Minibinder Mutations Against an IrrE N-terminal-like Domain

The target is the IrrE N-terminal-like domain-containing protein from Streptomyces.

Target sequence: MNAYDPEAEIDAIGVPICYLPLRDSLAAWDAERRKVYCSEGLGPIHKRCALAHELAHIALGDHRCAYGGTTNVATFAQERTAELWAARRLISVVELAIAYDSGLPDSILARQLGVTPRIYRARLIAEKEDEQRWLGP

Starting binder, 65 residues: MKEIIEAYKEYLGIELDEEYEKSLIEVIKKNAKKFSEKNPDIPKDNIDELAVVYALRKAKRKAAQ

Backbone model:
């Protein structure tokens, strides 16, 4: 199987990626200008995960708006959904099954899968949620 | 879809009759579409894989009865 490449997918949908020194984030999605911004200095794993996260916002129709204090809960929910979406995209169902059966530690599996440990853990959460949805109550 | 099925068949160590596999693919497509409509927050490719995985696990269980 070819490794999932979120940079290529963002390119394929016609969204430019602007690489620059970001101070407050690894990447960002600007829905108004329809641009992704990505930090210049990221290692390949962090870049892959960061771009997959921004692609999640694009796919889910999210936008980053100025907000008051009362909108923080909605923004938090959007970020959680985006993180789970990105984890699903980064680690296929088949890849996860094989990795999980190996019995190796999570940190080793995350590296082998080309993701951060945070993304690997998010993928496990997503798999449990998807199983519950598939099988139903 | 075909690539996912081949990969997971290899993982499970099973082979399927050609006509049975064709009918299973049609069920997989139908189930994937139904699940996709109810779960827009899940990537389409991921849904296709879920549909394949659960169909092949069921097929393996029936063979092992």
């Amino acid at each position: 199987m070819n490794a999932y490449d979120p940079e290529a997918e963002i390119d394929a949908i016609g969204v430019p990626i602007c690489y620059l020194p970001l101070r407050d984030s690894l990447a960002a999605w600007d829905a108004e200008r329809r641009k992704v911004y990505c930090s210049e200095g990221l290692g390949p794993i962090h870049k892959r995960c960061a771009l997959a996260h921004e692609l999640a916002h694009i796919a889910l129709g999210d936008h980053r708006c100025a907000y008051g204090g009362t909108t923080n809960v909605a923004t938090f929910a959007q970020e959680r959904t985006a993180e789970l979406w990105a984890a699903r995209r980064l680690i296929s169902v088949v890849e996860l099954a094989i990795a999980y059966d190996s019995g190796l530690p999570d940190s080793i599996l995350a590296r082998q899968l080309g993701v951060t440990p945070r993304i690997y853990r998010a993928r496990l959460i997503a798999e449990k949620e998807d199983e519950q949805r598939w099988l139903g109550p | 879809m075909k690539e996912i099925i081949e990969a997971y068949k290899e993982y499970l160590g099973i082979e399927l009759d050609e006509e049975y596999e064709k009918s299973l693919i049609e069920v997989i497509k139908k189930n994937a579409k139904k699940f996709s409509e109810k779960n827009p927050d899940i990537p389409k490719d991921n849904i296709d894989e879920l549909a394949v995985v659960y169909a092949l696990r069921k097929a393996k269980r029936k063979a092992a009865q």

Structures and outcomes alike are computed, not measured: the effect of each mutation is inferred from how favorably a structure prediction model scores the interface, and whether any of these designs really binds is unknown.

1. Judge the candidate with phenylalanine in place of Tyr11, on the binder's first helix; the parent, meaning the best design so far, is here the starting design. Does binding to the target drop? Result: No, predicted binding climbs, and this candidate becomes the new parent. Tyr11 packs against the target's Ala97, Ile98 and Asp101 and hydrogen-bonds to Asp101. Phe11 keeps all the packing and gives up the hydrogen bond. The aromatic ring probably supplies most of what matters here, though the contacts don't show why losing the bond should help.

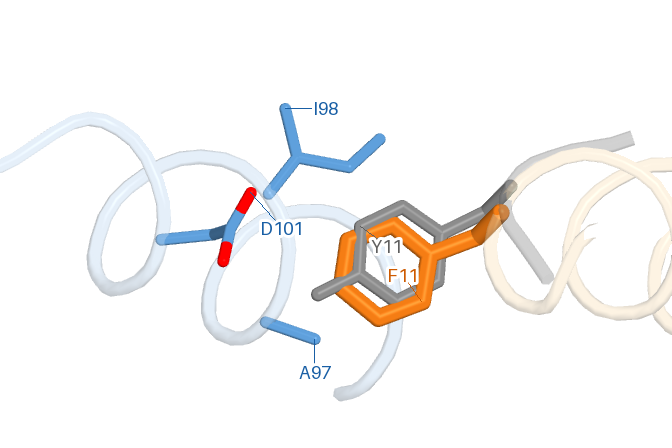
Phenylalanine in place of Tyr11, with the old side chain gray, the new one orange, and the target's Ala97, Ile98 and Asp101 blue. Each close-up shows one of several predicted models, with close polar atoms joined by dashes; the text follows the consensus of the predictions, so the two can differ.

2. Predict the consequence of aspartate in place of Asn46, on the binder's third helix, for target engagement. Result: Probably much weaker engagement, so the parent stays. In the parent, Asn46 packs against the target's Arg88. Asp46 holds no lasting contact with the target, and the whole binder is modelled in a different pose. A negative charge near an arginine might look attractive on paper, so charge alone doesn't account for this result. The shifted pose also makes a residue-by-residue explanation unsafe.

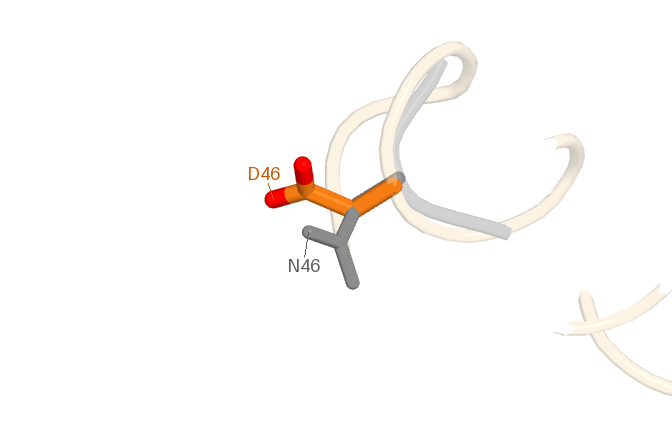
Aspartate in place of Asn46, with the old binder laid onto the new pose and no target residue close enough to be drawn.

3. Rate leucine in place of Asp45, at the binding face of the third helix, as positive, negative, or null for affinity. Result: Negative, most likely, and the parent is kept. Asp45 forms a salt bridge with the target's Arg89. Leu45 makes only slight contact with that arginine, and elsewhere the binder's Glu49 loses its hydrogen bond to the target's Ser92. The likely reason is charge: leucine is nonpolar and cannot pair with a positively charged arginine as aspartate does.

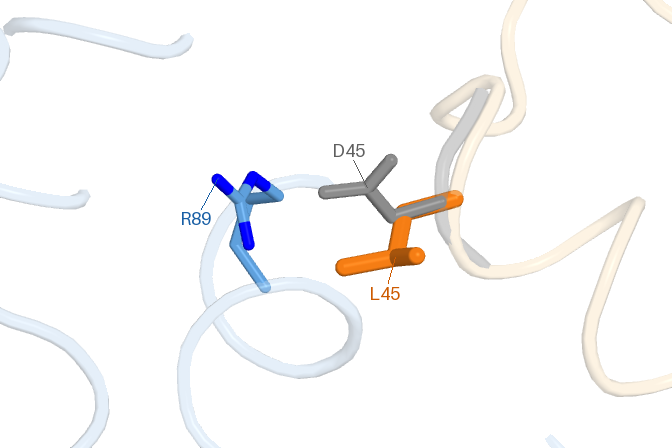
Leucine in place of Asp45, shown with the target's Arg89.

4. Should valine in place of Ile47 and alanine in place of Val53, both on the third helix, go into the affinity-maturation round together? Result: Yes; the pair seems to boost binding, and it is carried forward into a new parent. Residue 47 has no lasting target contact before or after. Val53 packs against the target's Val93, while Ala53 only grazes it. Elsewhere, Ala7 of the binder gains packing on Val94, and Glu49 loses its hydrogen bond to Ser92. Both new side chains are smaller, so eased crowding is one possible reason, but the contacts don't settle it, and neither mutation can be credited alone.

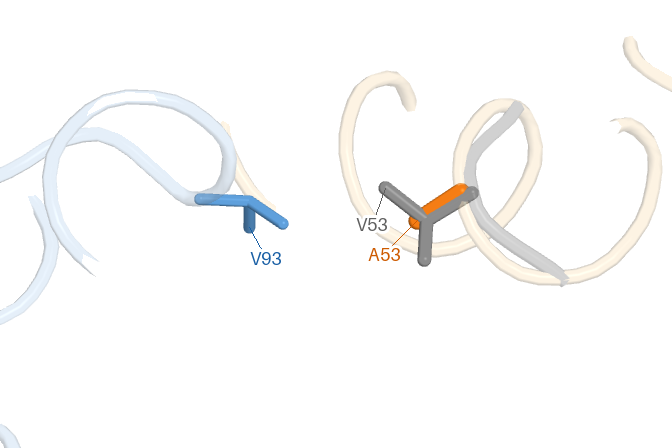
Alanine in place of Val53, shown with the target's Val93.

5. Is the combination of leucine in place of Phe11, on the first helix, and serine in place of Glu49, on the third, harmful or helpful? Result: Harmful, apparently, and by a wide margin; the parent stands. Phe11 packs on the target's Ala97, Ile98 and Asp101, but Leu11 keeps only Ile98. Glu49 packs on Ser92 and Val93 and hydrogen-bonds to the backbone of Val93; Ser49 keeps only the packing on Val93. Contacts also rearrange around the binder's Ile42, Pro43 and Asn46, with some gained and others lost. Leucine has no aromatic ring and serine is short and uncharged, so both changes may contribute, in shares that cannot be separated.

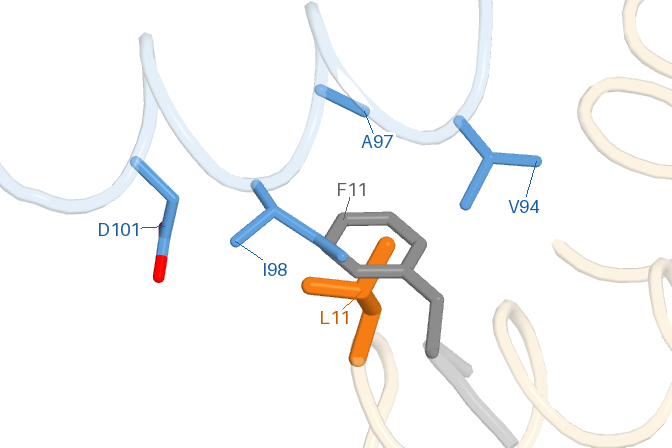
Leucine in place of Phe11, shown with the target's Val94, Ala97, Ile98 and Asp101.

6. Does binding survive glutamine in place of Ala51, on the third helix, intact? Result: No, it is predicted to weaken greatly, and the parent is unchanged. Ala51 packs against the target's Trp134. Gln51 is larger, yet it makes only marginal contact with that tryptophan. A plausible reading is that this spot suits a small nonpolar side chain better than a longer polar one.

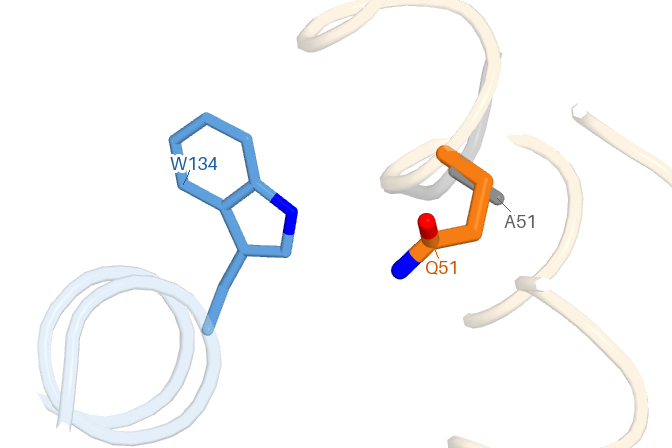
Glutamine in place of Ala51, shown with the target's Trp134.

7. Judge the candidate with leucine in place of Phe35, on the binder's second helix: does binding to the target drop? Result: Yes, predicted binding drops sharply, and the parent remains. Phe35 packs on the target's Arg133 and Trp134. The model does not settle on a position for Leu35, so no replacement contacts can be described with confidence. Leucine is nonpolar too, but it lacks the flat aromatic ring, which probably matters beside a tryptophan and an arginine.

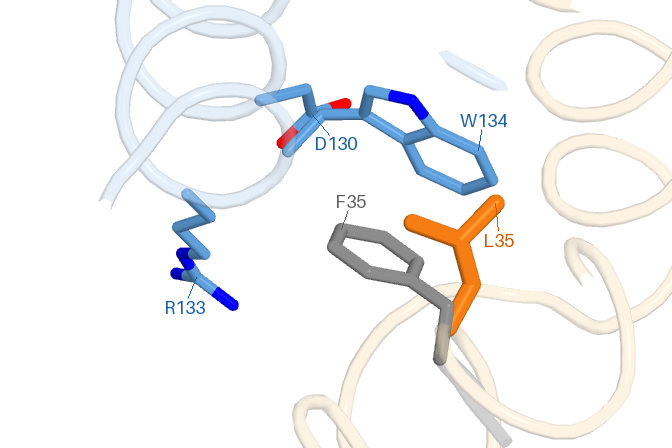
Leucine in place of Phe35, with the variant laid onto the earlier design's pose beside the target's Asp130, Arg133 and Trp134.

8. Predict the consequence of isoleucine in place of Leu50, on the third helix, for target engagement. Result: Probably no real change in engagement, so the parent is retained. Leu50 packs on the target's Val93 and Asp130. Ile50 keeps Asp130, gives up Val93 and picks up Trp134, while the binder's Tyr54 loses its packing on Glu131. The two side chains are similar in size and equally nonpolar, which fits a near-even exchange.

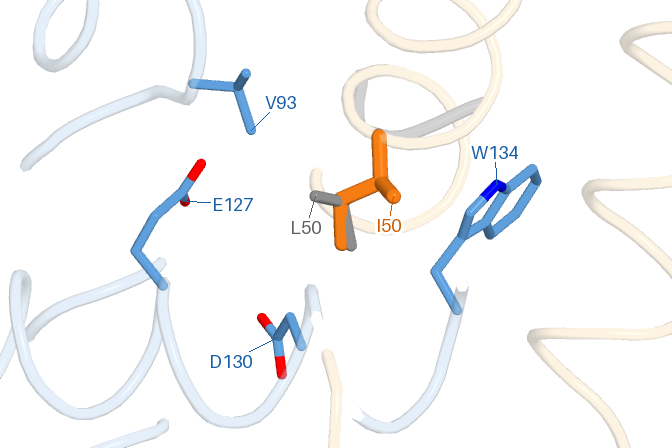
Isoleucine in place of Leu50, shown with the target's Val93, Glu127, Asp130 and Trp134.

9. Rate proline in place of Glu49, within the third helix, as positive, negative, or null for affinity. Result: Negative, most likely, and strongly so; the parent holds its place. Glu49 packs on the target's Ser92 and Val93 and hydrogen-bonds to the backbone of Val93. Pro49 keeps only the packing on Val93, and the neighboring Leu50 loses its own contact with Val93. Proline cannot make the side-chain hydrogen bond and commonly disturbs helices, so either effect could be at work.

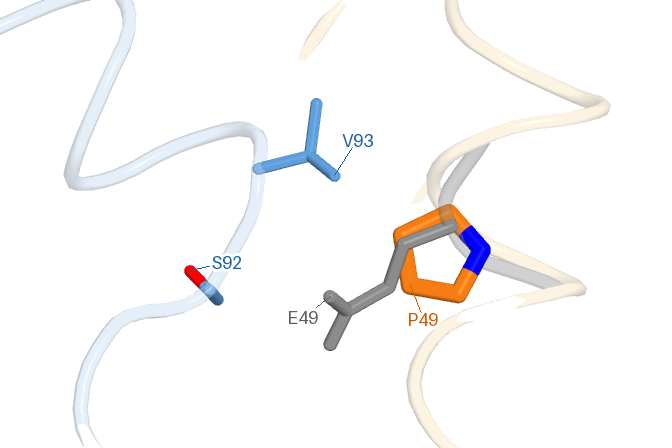
Proline in place of Glu49, shown with the target's Ser92 and Val93.

10. Should tyrosine in place of Phe35, on the second helix, go into the affinity-maturation round? Result: No; it seems to undermine binding, and the parent stays as it is. Tyr35 keeps the packing that Phe35 makes on the target's Arg133 and Trp134, and adds a hydrogen bond to the backbone of Asp130. On contacts alone this looks like a gain, so they don't explain the result. Perhaps the added polar hydroxyl costs more here than its bond returns.

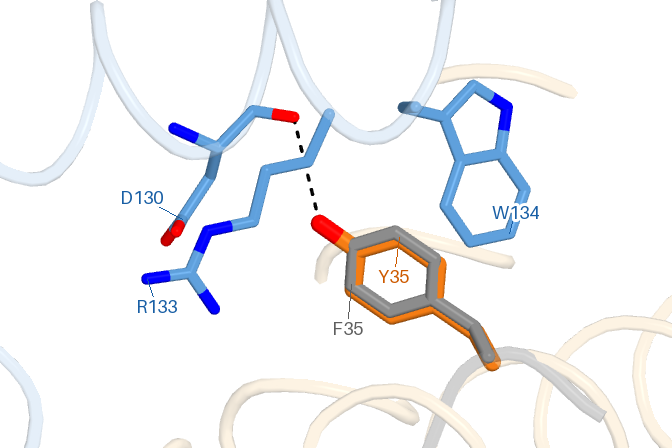
Tyrosine in place of Phe35, shown with the target's Asp130, Arg133 and Trp134.

11. Is tyrosine in place of Phe11, on the first helix, harmful or helpful? Result: Helpful, apparently, and the candidate becomes the new parent. Phe11 packs on the target's Ala97, Ile98 and Asp101. Tyr11 keeps all three, adds Val94 and regains a hydrogen bond to Asp101, while the binder's Ala7 loses its packing on Val94. This restores the starting residue, whose removal is favored in the first candidate. The value of the hydroxyl therefore seems to depend on the surrounding sequence, which now carries Val47 and Ala53.

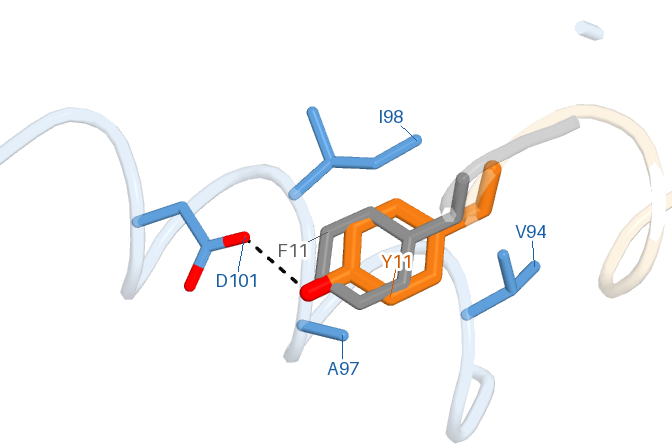
Tyrosine in place of Phe11, shown with the target's Val94, Ala97, Ile98 and Asp101.

12. Does binding survive valine in place of Ile42, in the loop before the third helix, and serine in place of Glu49, on that helix, intact? Result: No, it is predicted to weaken, and the parent is kept. Ile42 packs on the target's Arg88 and Arg133, whereas Val42 keeps only Arg88. Ser49 holds on to Val93 but loses Ser92 and the hydrogen bond to the backbone of Val93. Both replacements are smaller and probably reach less of the target, but their effects cannot be told apart.

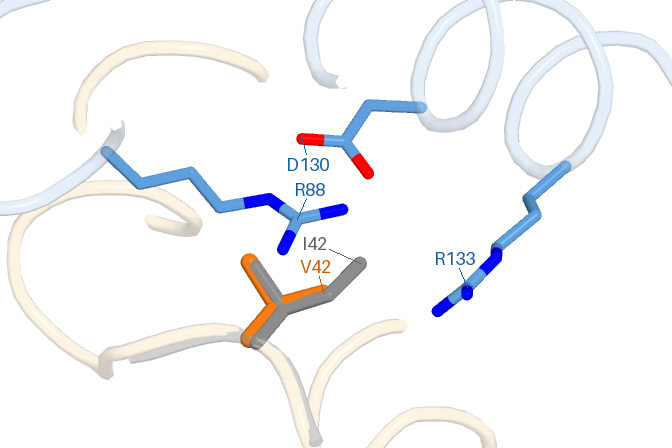
Valine in place of Ile42, shown with the target's Arg88, Asp130 and Arg133.

13. Judge the candidate with glutamate in place of Asp45 and phenylalanine in place of Leu50, both on the third helix: does binding to the target drop? Result: No, predicted binding holds about steady, and the parent is not replaced. In this parent Asp45 makes only slight contact with the target's Arg89; Glu45 packs on it and forms a salt bridge. Leu50 packs on Val93, Asp130 and Trp134, while Phe50 gives up Val93 and gains Glu127 and Glu131. The longer acid plausibly reaches the arginine better, but the paired result cannot show whether one mutation offsets the other.

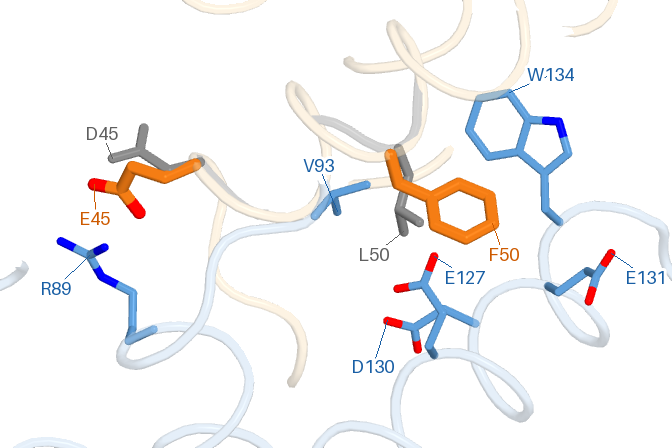
Phenylalanine in place of Leu50 and glutamate in place of Asp45, shown with the target's Arg89, Val93, Glu127, Asp130, Glu131 and Trp134.

14. Predict the consequence of lysine in place of Leu50, on the third helix, for target engagement. Result: Probably much weaker engagement, so the parent remains. Leu50 packs on the target's Val93, Asp130 and Trp134. Lys50 forms a salt bridge with Glu127 and still packs on Asp130, but loses Val93 and Trp134. Elsewhere, Asn46 of the binder gains a hydrogen bond to the backbone of Arg88. The new charge pairing likely fails to repay the lost nonpolar contact.

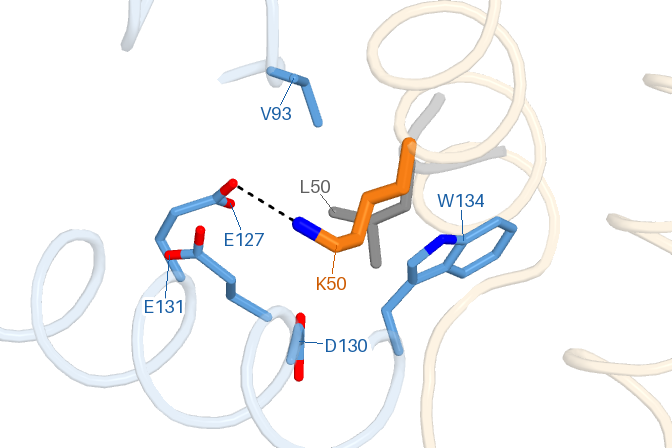
Lysine in place of Leu50, shown with the target's Val93, Glu127, Asp130, Glu131 and Trp134.

15. Rate phenylalanine in place of Asp41 together with valine in place of Ile42, neighbors in the loop before the third helix, as positive, negative, or null for affinity. Result: Negative, most likely, by a large margin; the parent is unchanged. Asp41 forms a salt bridge with the target's Arg133, and Ile42 packs on Arg88 and Arg133. Neither new side chain is placed with confidence. Phenylalanine has no charge to offer Arg133, which may be part of the cause, but the two mutations remain entangled.

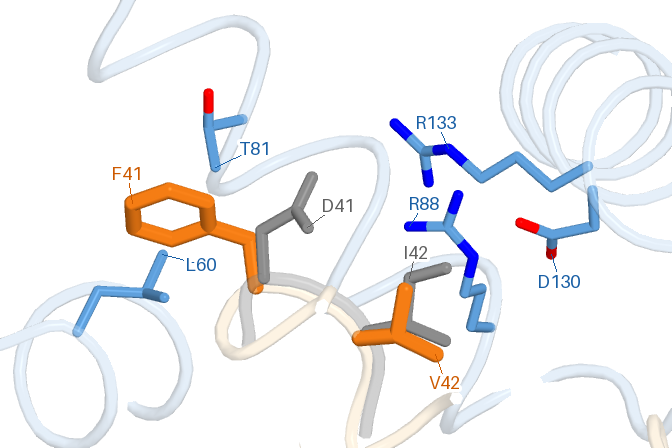
Phenylalanine in place of Asp41 and valine in place of Ile42, shown with the target's Leu60, Thr81, Arg88, Asp130 and Arg133.

16. Should leucine in place of Ala53, on the third helix, go into the affinity-maturation round? Result: No; it seems to undermine binding badly, and the parent stands. Ala53 only grazes the target's Val93, and so does Leu53. Meanwhile the binder's Tyr8 gains packing on Val93 and a hydrogen bond to the backbone of Val94. Those contacts don't explain the fall. Leucine's extra bulk may fit poorly at this position.

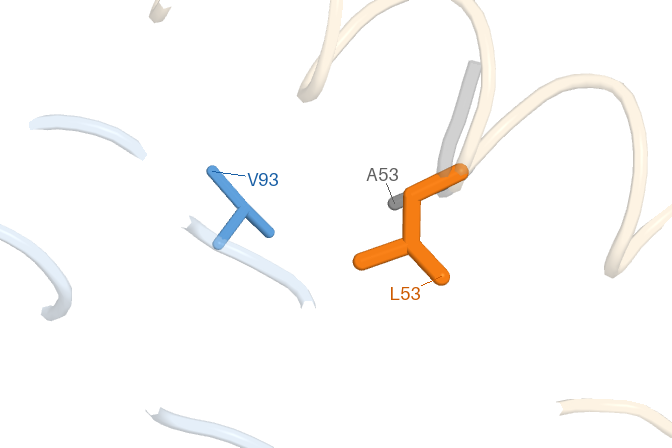
Leucine in place of Ala53, shown with the target's Val93.

17. Is tryptophan in place of Asn46, on the third helix, harmful or helpful? Result: Harmful, apparently, and severely; the parent is retained. Asn46 packs on the target's Arg88. The model gives no trustworthy position for Trp46, so its contacts cannot be read. Tryptophan is far larger than asparagine, and the site may simply lack room for it.

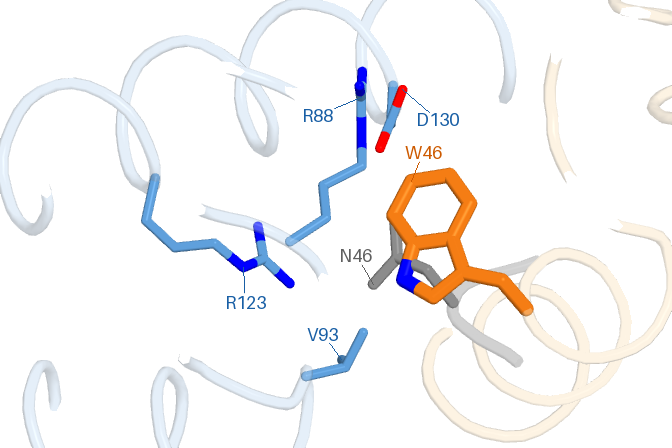
Tryptophan in place of Asn46, shown with the target's Arg88, Val93, Arg123 and Asp130.

18. Does binding survive serine in place of Asn31, on the second helix, intact? Result: Yes, about intact by prediction, though with no gain that would displace the parent. Asn31 packs on the target's Trp134, and Ser31 does the same. Both side chains are small, polar and uncharged, which probably explains why the swap matters little.

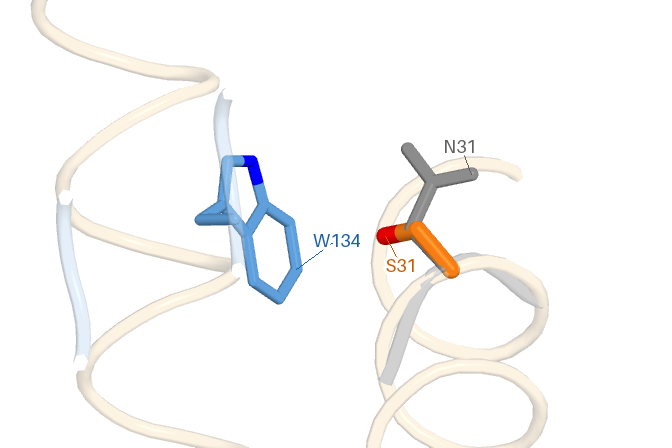
Serine in place of Asn31, shown with the target's Trp134.

19. Judge the candidate with aspartate in place of Ala7, on the first helix: does binding to the target drop? Result: No, predicted binding holds roughly steady, and the parent stays. Ala7 makes only slight contact with the target's Val94. Asp7 touches Val94 just as lightly, along with Met1. With so little contact on either side of the change, the added charge probably has little to act on.

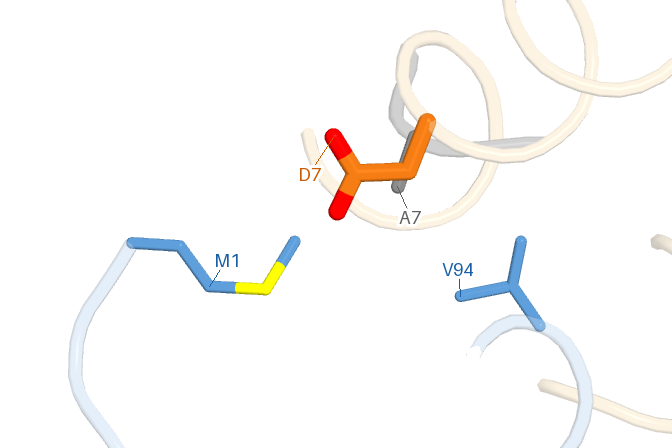
Aspartate in place of Ala7, shown with the target's Met1 and Val94.

The best design overall is the candidate from paragraph 11. It differs from the starting binder only in having Val47 and Ala53, since residue 11 has returned to tyrosine, and it is predicted to bind far better than the start.

Final binder: MKEIIEAYKEYLGIELDEEYEKSLIEVIKKNAKKFSEKNPDIPKDNVDELAVAYALRKAKRKAAQ

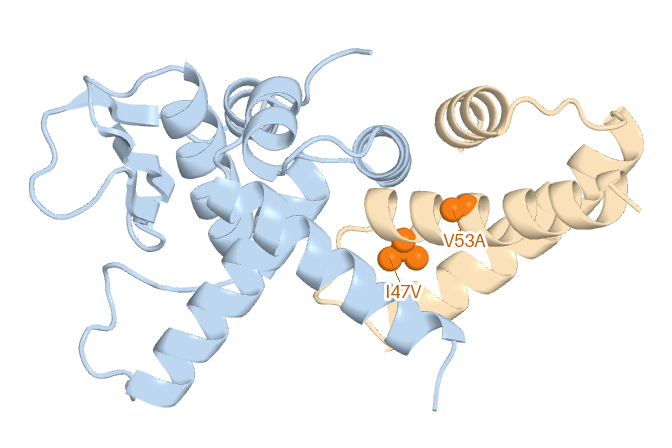
The whole final complex, with the target pale blue, the binder pale orange, and the side chains that differ from the start as orange spheres.

What does this target want from a binder? The predictions favor an aromatic residue at position 11, against Ala97, Ile98 and Asp101. Either phenylalanine or tyrosine can serve, depending on the surrounding sequence; leucine fares badly, though it is tried only alongside Ser49. Position 35, facing Arg133 and Trp134, favors phenylalanine over both leucine and tyrosine.

On the third helix, position 50 favors a nonpolar side chain: leucine and isoleucine rank alike, phenylalanine is tolerated alongside Glu45, and lysine is costly. Positions 51 and 53 favor alanine over the larger replacements tried, although the gain with Ala53 arrives together with Val47. Asn46 is best left alone, since both aspartate and tryptophan do poorly. An acid suits position 45, near Arg89, better than leucine does. Glu49 is worth keeping: proline is harmful, and serine appears only in weaker pairs.

In the loop, Asp41 and Ile42 face arginines and look worth keeping, but they are tested only in combinations. Positions 7 and 31 tolerate the changes tried. Above all, the predictions advise against bulk at the small positions of the third helix, a charge in place of Leu50, and trusting a new hydrogen bond or salt bridge to make up for a poor fit.